The binder in this tutorial, a nanobody, covers a mixed surface on a DUF2922 domain-containing protein from Staphylococcus. The patch combines nonpolar loop residues, a stretch of strand, and a helix with acidic side chains near its end.

Target sequence: MSQTLELIFNDAVNKAIKLPLPKIEHFVNESAVKEGMTKIIDLDILRPKSGIPTSIHSAQIIDKSTKLIFEN

Starting nanobody: QVQLVESGGGMVQPGGSLRLSCAASGFTEPPSLMSWVRRAPGKGPEWVSTINVRSGRTNYADSVKGRFTISRDNAKNTLYLQMNSLKPEDTALYYCAAPEVLTGTEHWGQGTQVTVSS

The predicted pose of the binder on its target:
């Protein structure tokens, strides 16, 4: 079982900027996630091709599981 | 109550220069980033440049790198865009933009028209 925390920001033209954080193992708190997203914006560390994140939009946990059907 | 007022647009020949200004007021807390966005006729909005107000770090769209310079005068609370080597494809309505980080709201001014034509 693998969980990814996906952070979604807006840029200045309201386009989405997604930052996946793979392999999370712990419960994520809404307040802590928002605070972390604000710090990411303030540190100006993301360099997307078409824009810079300026505000937070959402965050989600993506949970994927894989079942092996066969292996030789 | 938040106001962003752009000025400095006009008509210029290819290769010319213009300096845009944006006066900002009415923010409860100063925005951490400010941007220039432009809208060409018949097209959607295009990000041009962003400055981090605290660090002064700048970022530019590839289409304007080396020709445009974003800056800010903290004492006057004014954002600038120096546009050099202007091309006809730079023709657009130019907006100053500032975010409310936690709400996702982006404030835009009314815009200032830049027209580059021979």
């Amino acid at each position: 079982m693998s969980q990814t925390l996906e952070l979604i920001f807006n840029d200045a033209v309201n386009k989405a900027i997604k930052l996946p954080l793979p392999k999370i193992e712990h419960f994520v708190n809404e307040s802590a996630v928002k605070e972390g997203m604000t710090k990411i914006i303030d540190l100006d560390i993301l360099r997307p091709k078409s824009g810079i994140p300026t505000s937070i939009h959402s965050a989600q946990i993506i949970d994927k599981s894989t079942k092996l059907i066969f292996e030789n | 109550q938040v106001q962003l007022v752009e000025s400095g647009g006009g008509m210029v020949q290819p290769g010319g220069s213009l300096r845009l200004s944006c006066a900002a007021s009415g923010f409860t807390e100063p925005p951490s980033l400010m941007s220039w966005v432009r809208r060409a006729p018949g097209k959607g909005p295009e990000w041009v440049s962003t400055i981090n107000v605290r660090s002064g770090r700048t970022n530019y769209a590839d289409s304007v790198k080396g020709r445009f310079t974003i800056s800010r005068d903290n004492a006057k609370n004014t954002l600038y865009l120096q546009m050099n080597s202007l091309k006809p494809e730079d023709t657009a309505l130019y907006y100053c933009a500032a975010p409310e980080v936690l709400t996702g709201t982006e404030h835009w001014g009314q815009g200032t028209q830049v027209t580059v034509s021979s």

Every structure and binding outcome here is computed, not measured. Residues are numbered sequentially along each chain, without an antibody numbering scheme.

At the outset, the nanobody's framework meets target A12, V13 and I52. CDR1 and CDR2 reach target D42 and D44, and CDR3 lies along the strand carrying target T54 and I56. Each round makes one replacement in the running best, which is initially this starting design.

## Round 1: L102M

Binder L102, in CDR3, only grazes target T38 and I56. If L102M were the only difference from the running best, would binding remain the same?

Prediction: Yes, it would stay about the same, so L102 is kept.

Methionine rests against target K34 and I56, but its flexible chain apparently offers no net advantage over leucine.

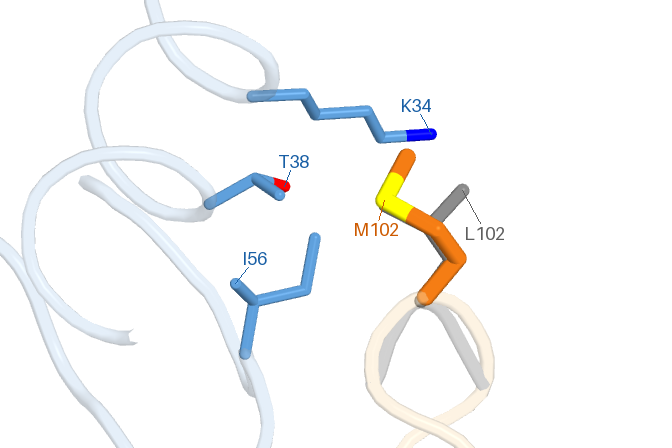
L102M beside target K34, T38 and I56, with the old side chain gray, the new one orange and target residues blue. Dashes in these pictures mark polar contacts in a single prediction; only those that persist from model to model count as bonds in the text.

## Round 2: L33M

Binder L33, in CDR1, leans on target T54. What does L33M do to the interaction with the target?

Prediction: Nothing notable. The interaction holds, and L33 stays.

Methionine keeps that contact and also reaches target I41, D44 and I52. Touching more residues does not necessarily improve a design.

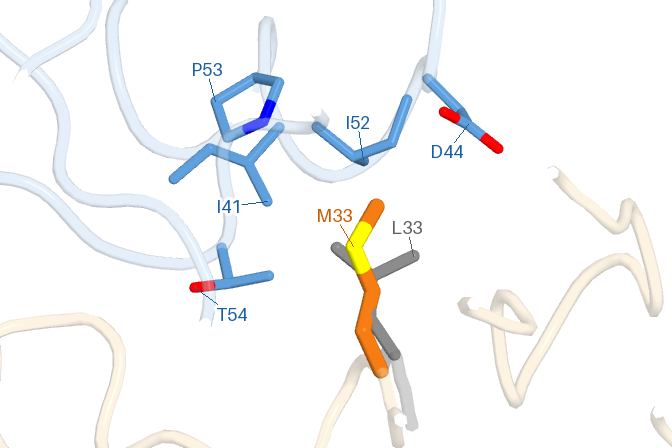
L33M with target I41, D44, I52, P53 and T54.

## Round 3: V101T

Binder V101, in CDR3, shares a backbone-to-backbone hydrogen bond with target I56. How does V101T change affinity for the target?

Prediction: It probably lowers it, and V101 is retained.

The variant cannot be placed reliably on the target, so its contacts are unknown. Threonine has valine's shape with a hydroxyl in place of a methyl, which suggests that polarity so close to the backbone is unwelcome here.

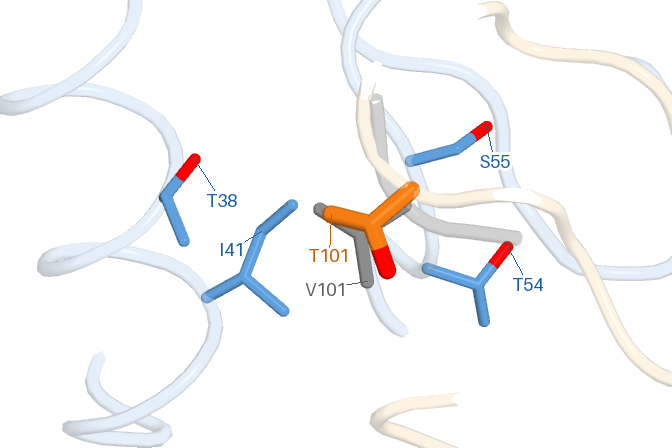
V101T with target T38, I41, T54 and S55.

## Round 4: N59L

Binder N59, in CDR2, sits against target I52. Which binds the target more strongly, N59L or the running best?

Prediction: The running best, by a wide margin. N59 stays.

No dependable binding arrangement emerges. Leucine might seem a natural partner for isoleucine, but target D44 and R47 are also nearby, and this charged neighborhood may call for a polar side chain.

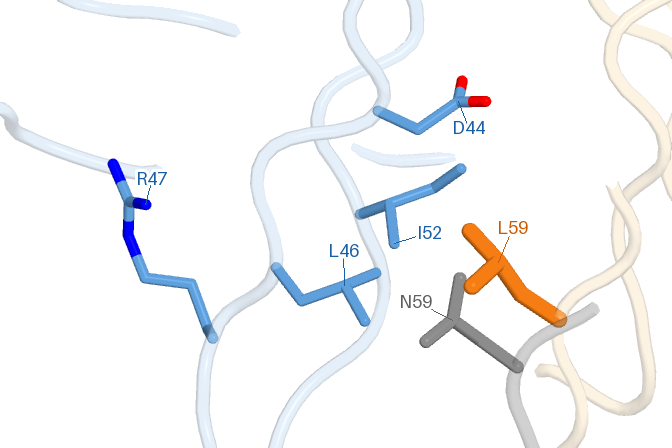
N59L with target D44, L46, R47 and I52.

## Round 5: L33Y

Binder L33 still rests on target T54. Does L33Y make a better binder, a worse binder or an equivalent one?

Prediction: Equivalent, so the running best is unchanged.

Tyrosine contacts target I41, D44, I52 and T54, hydrogen-bonding to D44 and the I41 backbone. Binder N52 also gains a hydrogen bond to target D44. However, binder W47 leaves target I52 and binder E106 loses its bond to target T54, so the gains and losses may cancel.

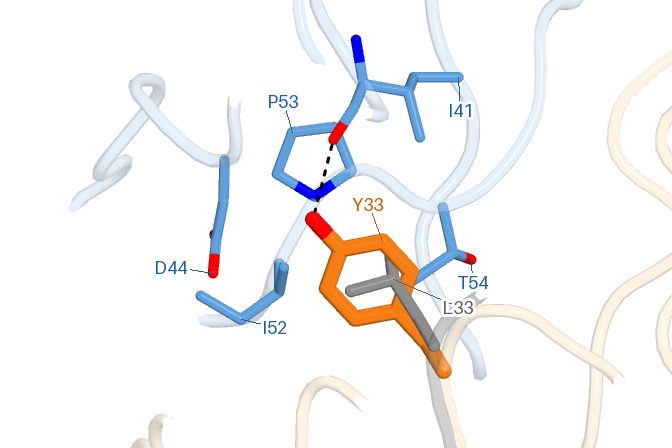
L33Y with target I41, D44, I52, P53 and T54.

## Round 6: P99H

Binder P99, in CDR3, lies against target T54. With P99H as the only difference, would binding remain the same?

Prediction: No, it would increase. P99H enters the running best.

Histidine contacts both target A12 and T54. In CDR2, N52 gains a hydrogen bond to target D42, N59 gains one to target D44, and R57 moves its bond from the backbone of D44 to that of D42. Binder E106 gives up its packing against target A12 and its bond to T54. The histidine ring may fill this space better while letting CDR2 settle against the acidic residues.

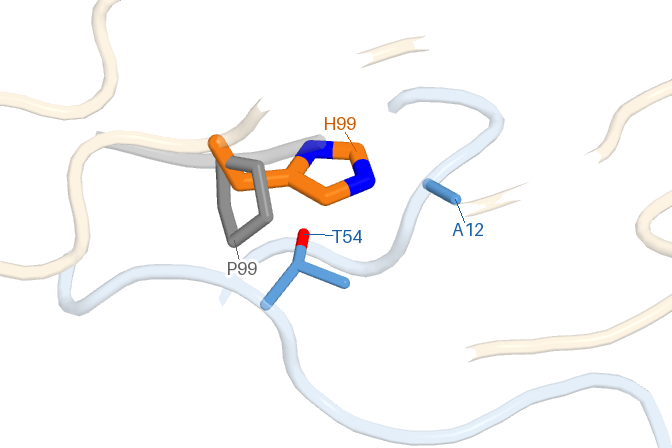
P99H with target A12 and T54.

## Round 7: L102R

Binder L102 makes only glancing contact with target T38 and I56. What does L102R do to the interaction?

Prediction: It leaves it much as it was, and leucine remains.

Arginine lies against target K34 without forming a salt bridge. Its added charge seems to find no useful partner.

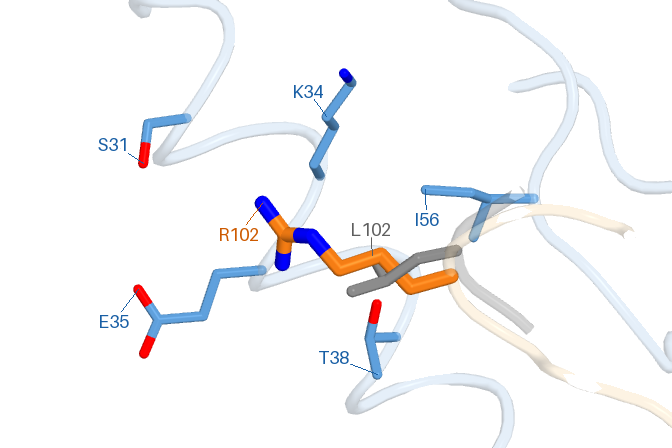
L102R with target S31, K34, E35, T38 and I56.

## Round 8: L33H

Binder L33 contacts target T54 in the current design too. How does L33H affect affinity?

Prediction: It probably lowers it, so the replacement is dropped.

Histidine touches target I41 and T54. Binder W47 picks up target S50 and binder N52 bonds to the backbone of target D42, but binder N59 loses its hydrogen bond to target D44. That loss may matter, and histidine also offers less nonpolar surface than leucine, methionine or tyrosine.

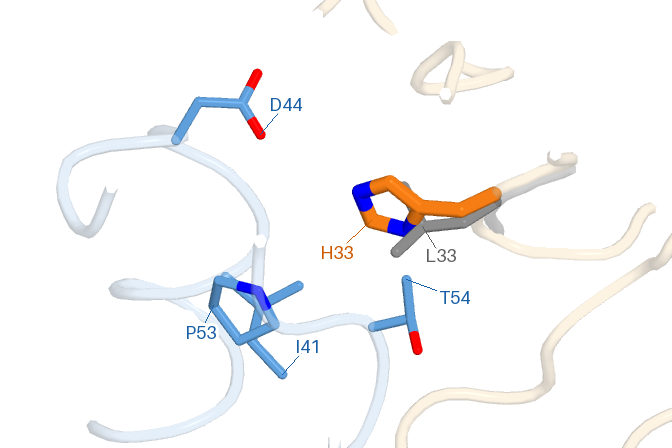
L33H with target I41, D44, P53 and T54.

## Round 9: E100Y

Binder E100, in CDR3, just brushes target S55. Between E100Y and the running best, which binds more strongly?

Prediction: The variant appears stronger. E100Y is carried forward with P99H.

Tyrosine itself only skims target T54 and S55, while neighboring binder V101 gains contact with T54. These contacts explain little. Removing a negative charge near a partly acidic surface, or steadying the loop, could be responsible.

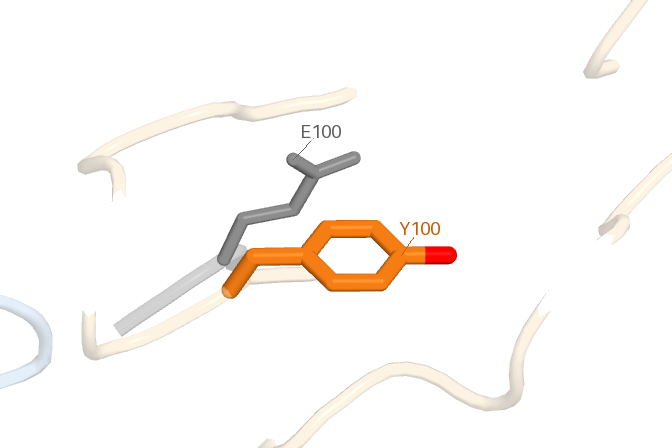
E100Y, with no target residue close enough to be drawn.

## Round 10: L102Y

Binder L102 now rests against target K34. Is L102Y a better, worse or equivalent binder?

Prediction: Equivalent, and L102 is kept.

Tyrosine meets the same lysine. With methionine and arginine also making little difference, this looks like a tolerant position at the rim of the interface.

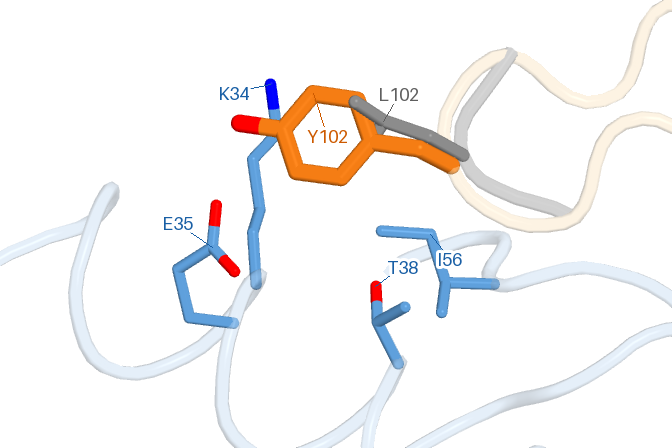
L102Y with target K34, E35, T38 and I56.

## Round 11: E106I

Binder E106, in CDR3, is now in faint contact with target D11, A12 and T54. If E106I were the only change, would binding remain the same?

Prediction: No, it would decrease. E106 stays.

Isoleucine finds no consistent contact with the target, and binder V101 trades target T54 for T38. The glutamate may help position CDR3 despite touching the target so lightly.

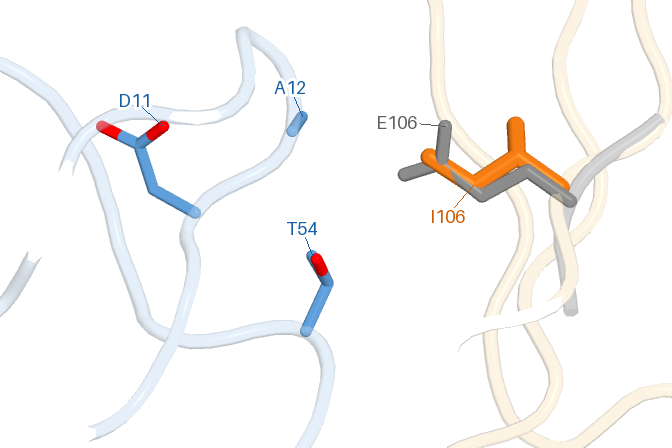
E106I with target D11, A12 and T54.

## Round 12: S35F

Binder S35, in CDR1, scarcely reaches target A12. What does S35F do to the interaction?

Prediction: It loosens it greatly, and serine is retained.

The variant yields no trustworthy model of the complex. A likely reason is crowding, since a light contact does not guarantee room for a phenyl ring.

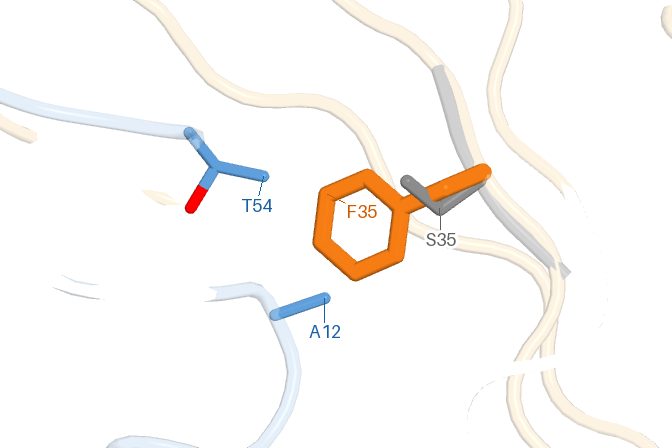
S35F laid onto the earlier design's pose, with target A12 and T54.

## Round 13: V101K

Binder V101 now sits against target I41 and T54 and keeps its backbone hydrogen bond with I56. How does V101K change affinity?

Prediction: It probably raises it. V101K joins P99H and E100Y in the running best.

Lysine preserves the backbone bond, lies along target T38 and D42, and forms a salt bridge with D42. Binder R54 loses its own salt bridge to that aspartate, while binder L33 gains contact with target I41. Lysine plausibly suits the site because it is nonpolar near the backbone and carries its charge far enough out to meet the acid.

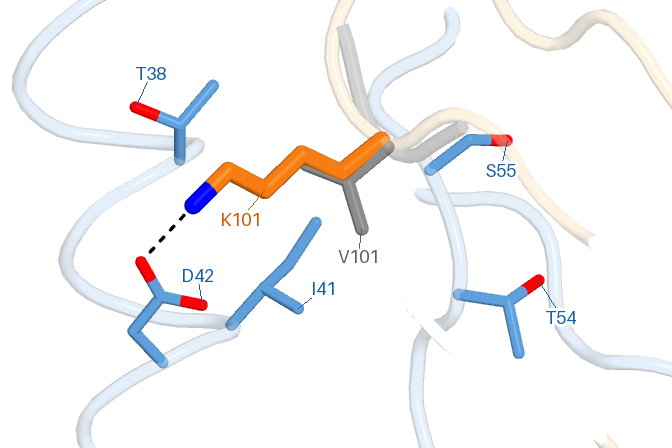
V101K with target T38, I41, D42, T54 and S55.

## Round 14: K101T

Binder K101 contacts target T38, pairs with D42 and bonds through its backbone to I56. Which binds more strongly, K101T or the running best?

Prediction: The running best does, so lysine stays.

Threonine keeps the backbone bond and touches target I41, but the salt bridge is gone and binder L33 loses its contact with I41. Having now trailed both valine and lysine, threonine seems to lack the nonpolar character of one and the charged reach of the other.

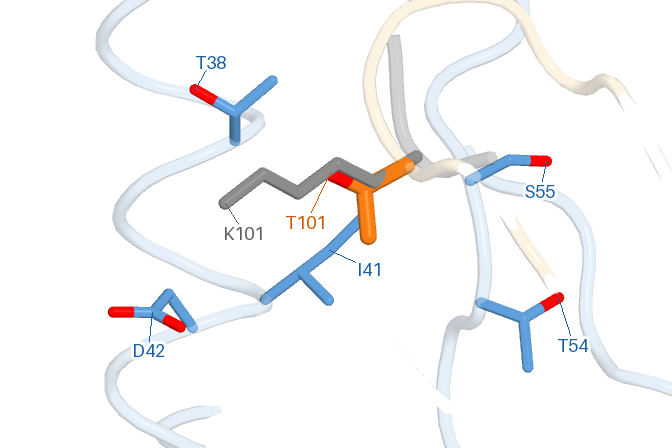
K101T with target T38, I41, D42, T54 and S55.

## Round 15: G104Y

Binder G104, in CDR3, lightly touches target S55. Does G104Y give a better, worse or equivalent binder?

Prediction: A worse binder. G104 is kept.

Tyrosine rests on target N10 and hydrogen-bonds to N14. Binder K101 gains target I41, but binder L102 loses target K34. Glycine may allow a loop shape that is worth more than the new contacts.

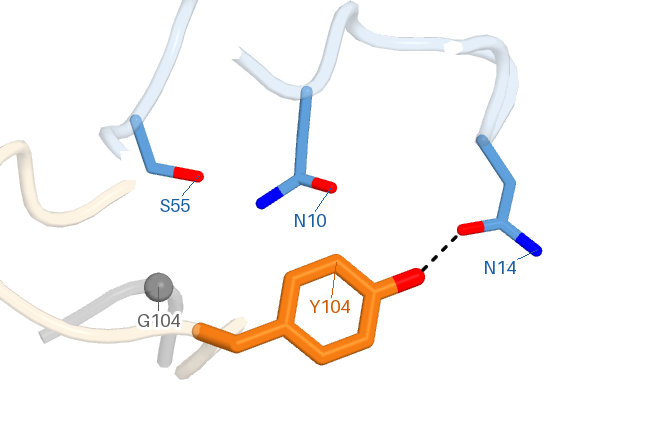
G104Y with target N10, N14 and S55.

## Round 16: S35I

Binder S35 is in marginal contact with target A12 and T54. Would binding remain the same with S35I alone?

Prediction: No, it would fall sharply. S35 remains.

As with phenylalanine, the nanobody cannot be positioned with confidence. Both replacements are larger and nonpolar, so the position may need serine's small size, its hydroxyl, or both.

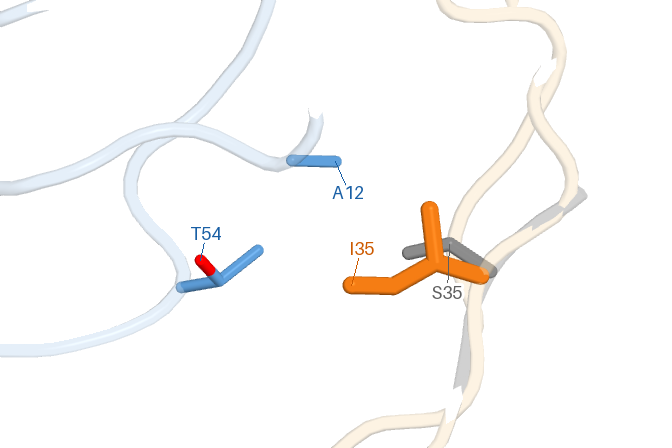
S35I laid onto the earlier design's pose, with target A12 and T54.

## Round 17: N59R

Binder N59 hydrogen-bonds to target D44 and leans on I52. What does N59R do to the interaction?

Prediction: Nothing notable. The interaction holds, and asparagine stays.

Arginine contacts both residues and forms a salt bridge with D44, while binder K101 gains target I41. The new positive charge also sits close to target R47, and that repulsion may offset the bridge.

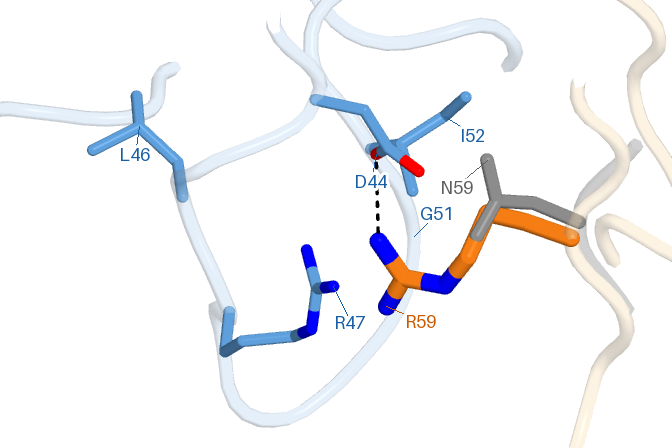
N59R with target D44, L46, R47, G51 and I52.

## Round 18: N59F

Binder N59 still spans target D44 and I52. How does N59F change affinity?

Prediction: It probably lowers it, and N59 is retained.

Phenylalanine covers both residues but cannot hydrogen-bond to D44, and binder K101 loses its packing against target D42. Covering a carboxylate without giving it a polar partner is likely costly, which fits the leucine and arginine results too.

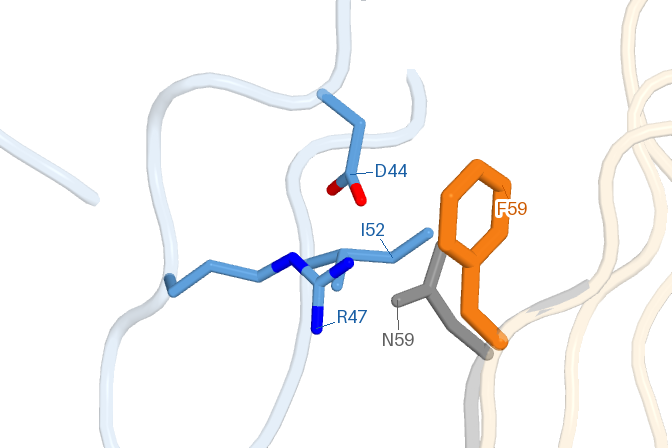
N59F with target D44, R47 and I52.

## What this target wants from a binder

The best design overall is P99H+E100Y+V101K. It is predicted to bind far better than the starting nanobody, with moderate confidence in the modelled interface.

Final sequence: QVQLVESGGGMVQPGGSLRLSCAASGFTEPPSLMSWVRRAPGKGPEWVSTINVRSGRTNYADSVKGRFTISRDNAKNTLYLQMNSLKPEDTALYYCAAHYKLTGTEHWGQGTQVTVSS

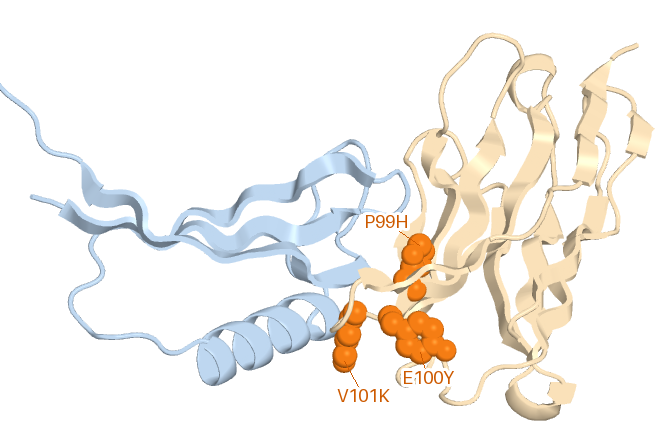
The whole final complex, with the target pale blue, the binder pale orange and the side chains of P99H+E100Y+V101K as orange spheres.

In CDR3, the predictions favor histidine over proline at binder position 99, against target A12 and T54. At 101 they favor a long, positive side chain that reaches target D42 while the backbone bonds to I56. Tyrosine is preferred to glutamate at 100, for reasons the contacts leave unclear.

The rest of the modelled interface pairs nonpolar packing with polar partners for the aspartates. Binder V37 and P45 cover target V13, binder W47 and T50 meet target I52, and binder N52 bonds to target D42, although none of these positions was varied. Binder position 59 does best with a polar group for target D44, either asparagine or arginine. Binder position 33 accepts leucine, methionine or tyrosine, and 102 tolerates every replacement tried.

The predictions argue against bulky nonpolar residues at binder positions 35 and 59, threonine at 101 and histidine at 33. They also favor keeping binder G104 over tyrosine and E106 over isoleucine, even though both original residues hardly touch the target.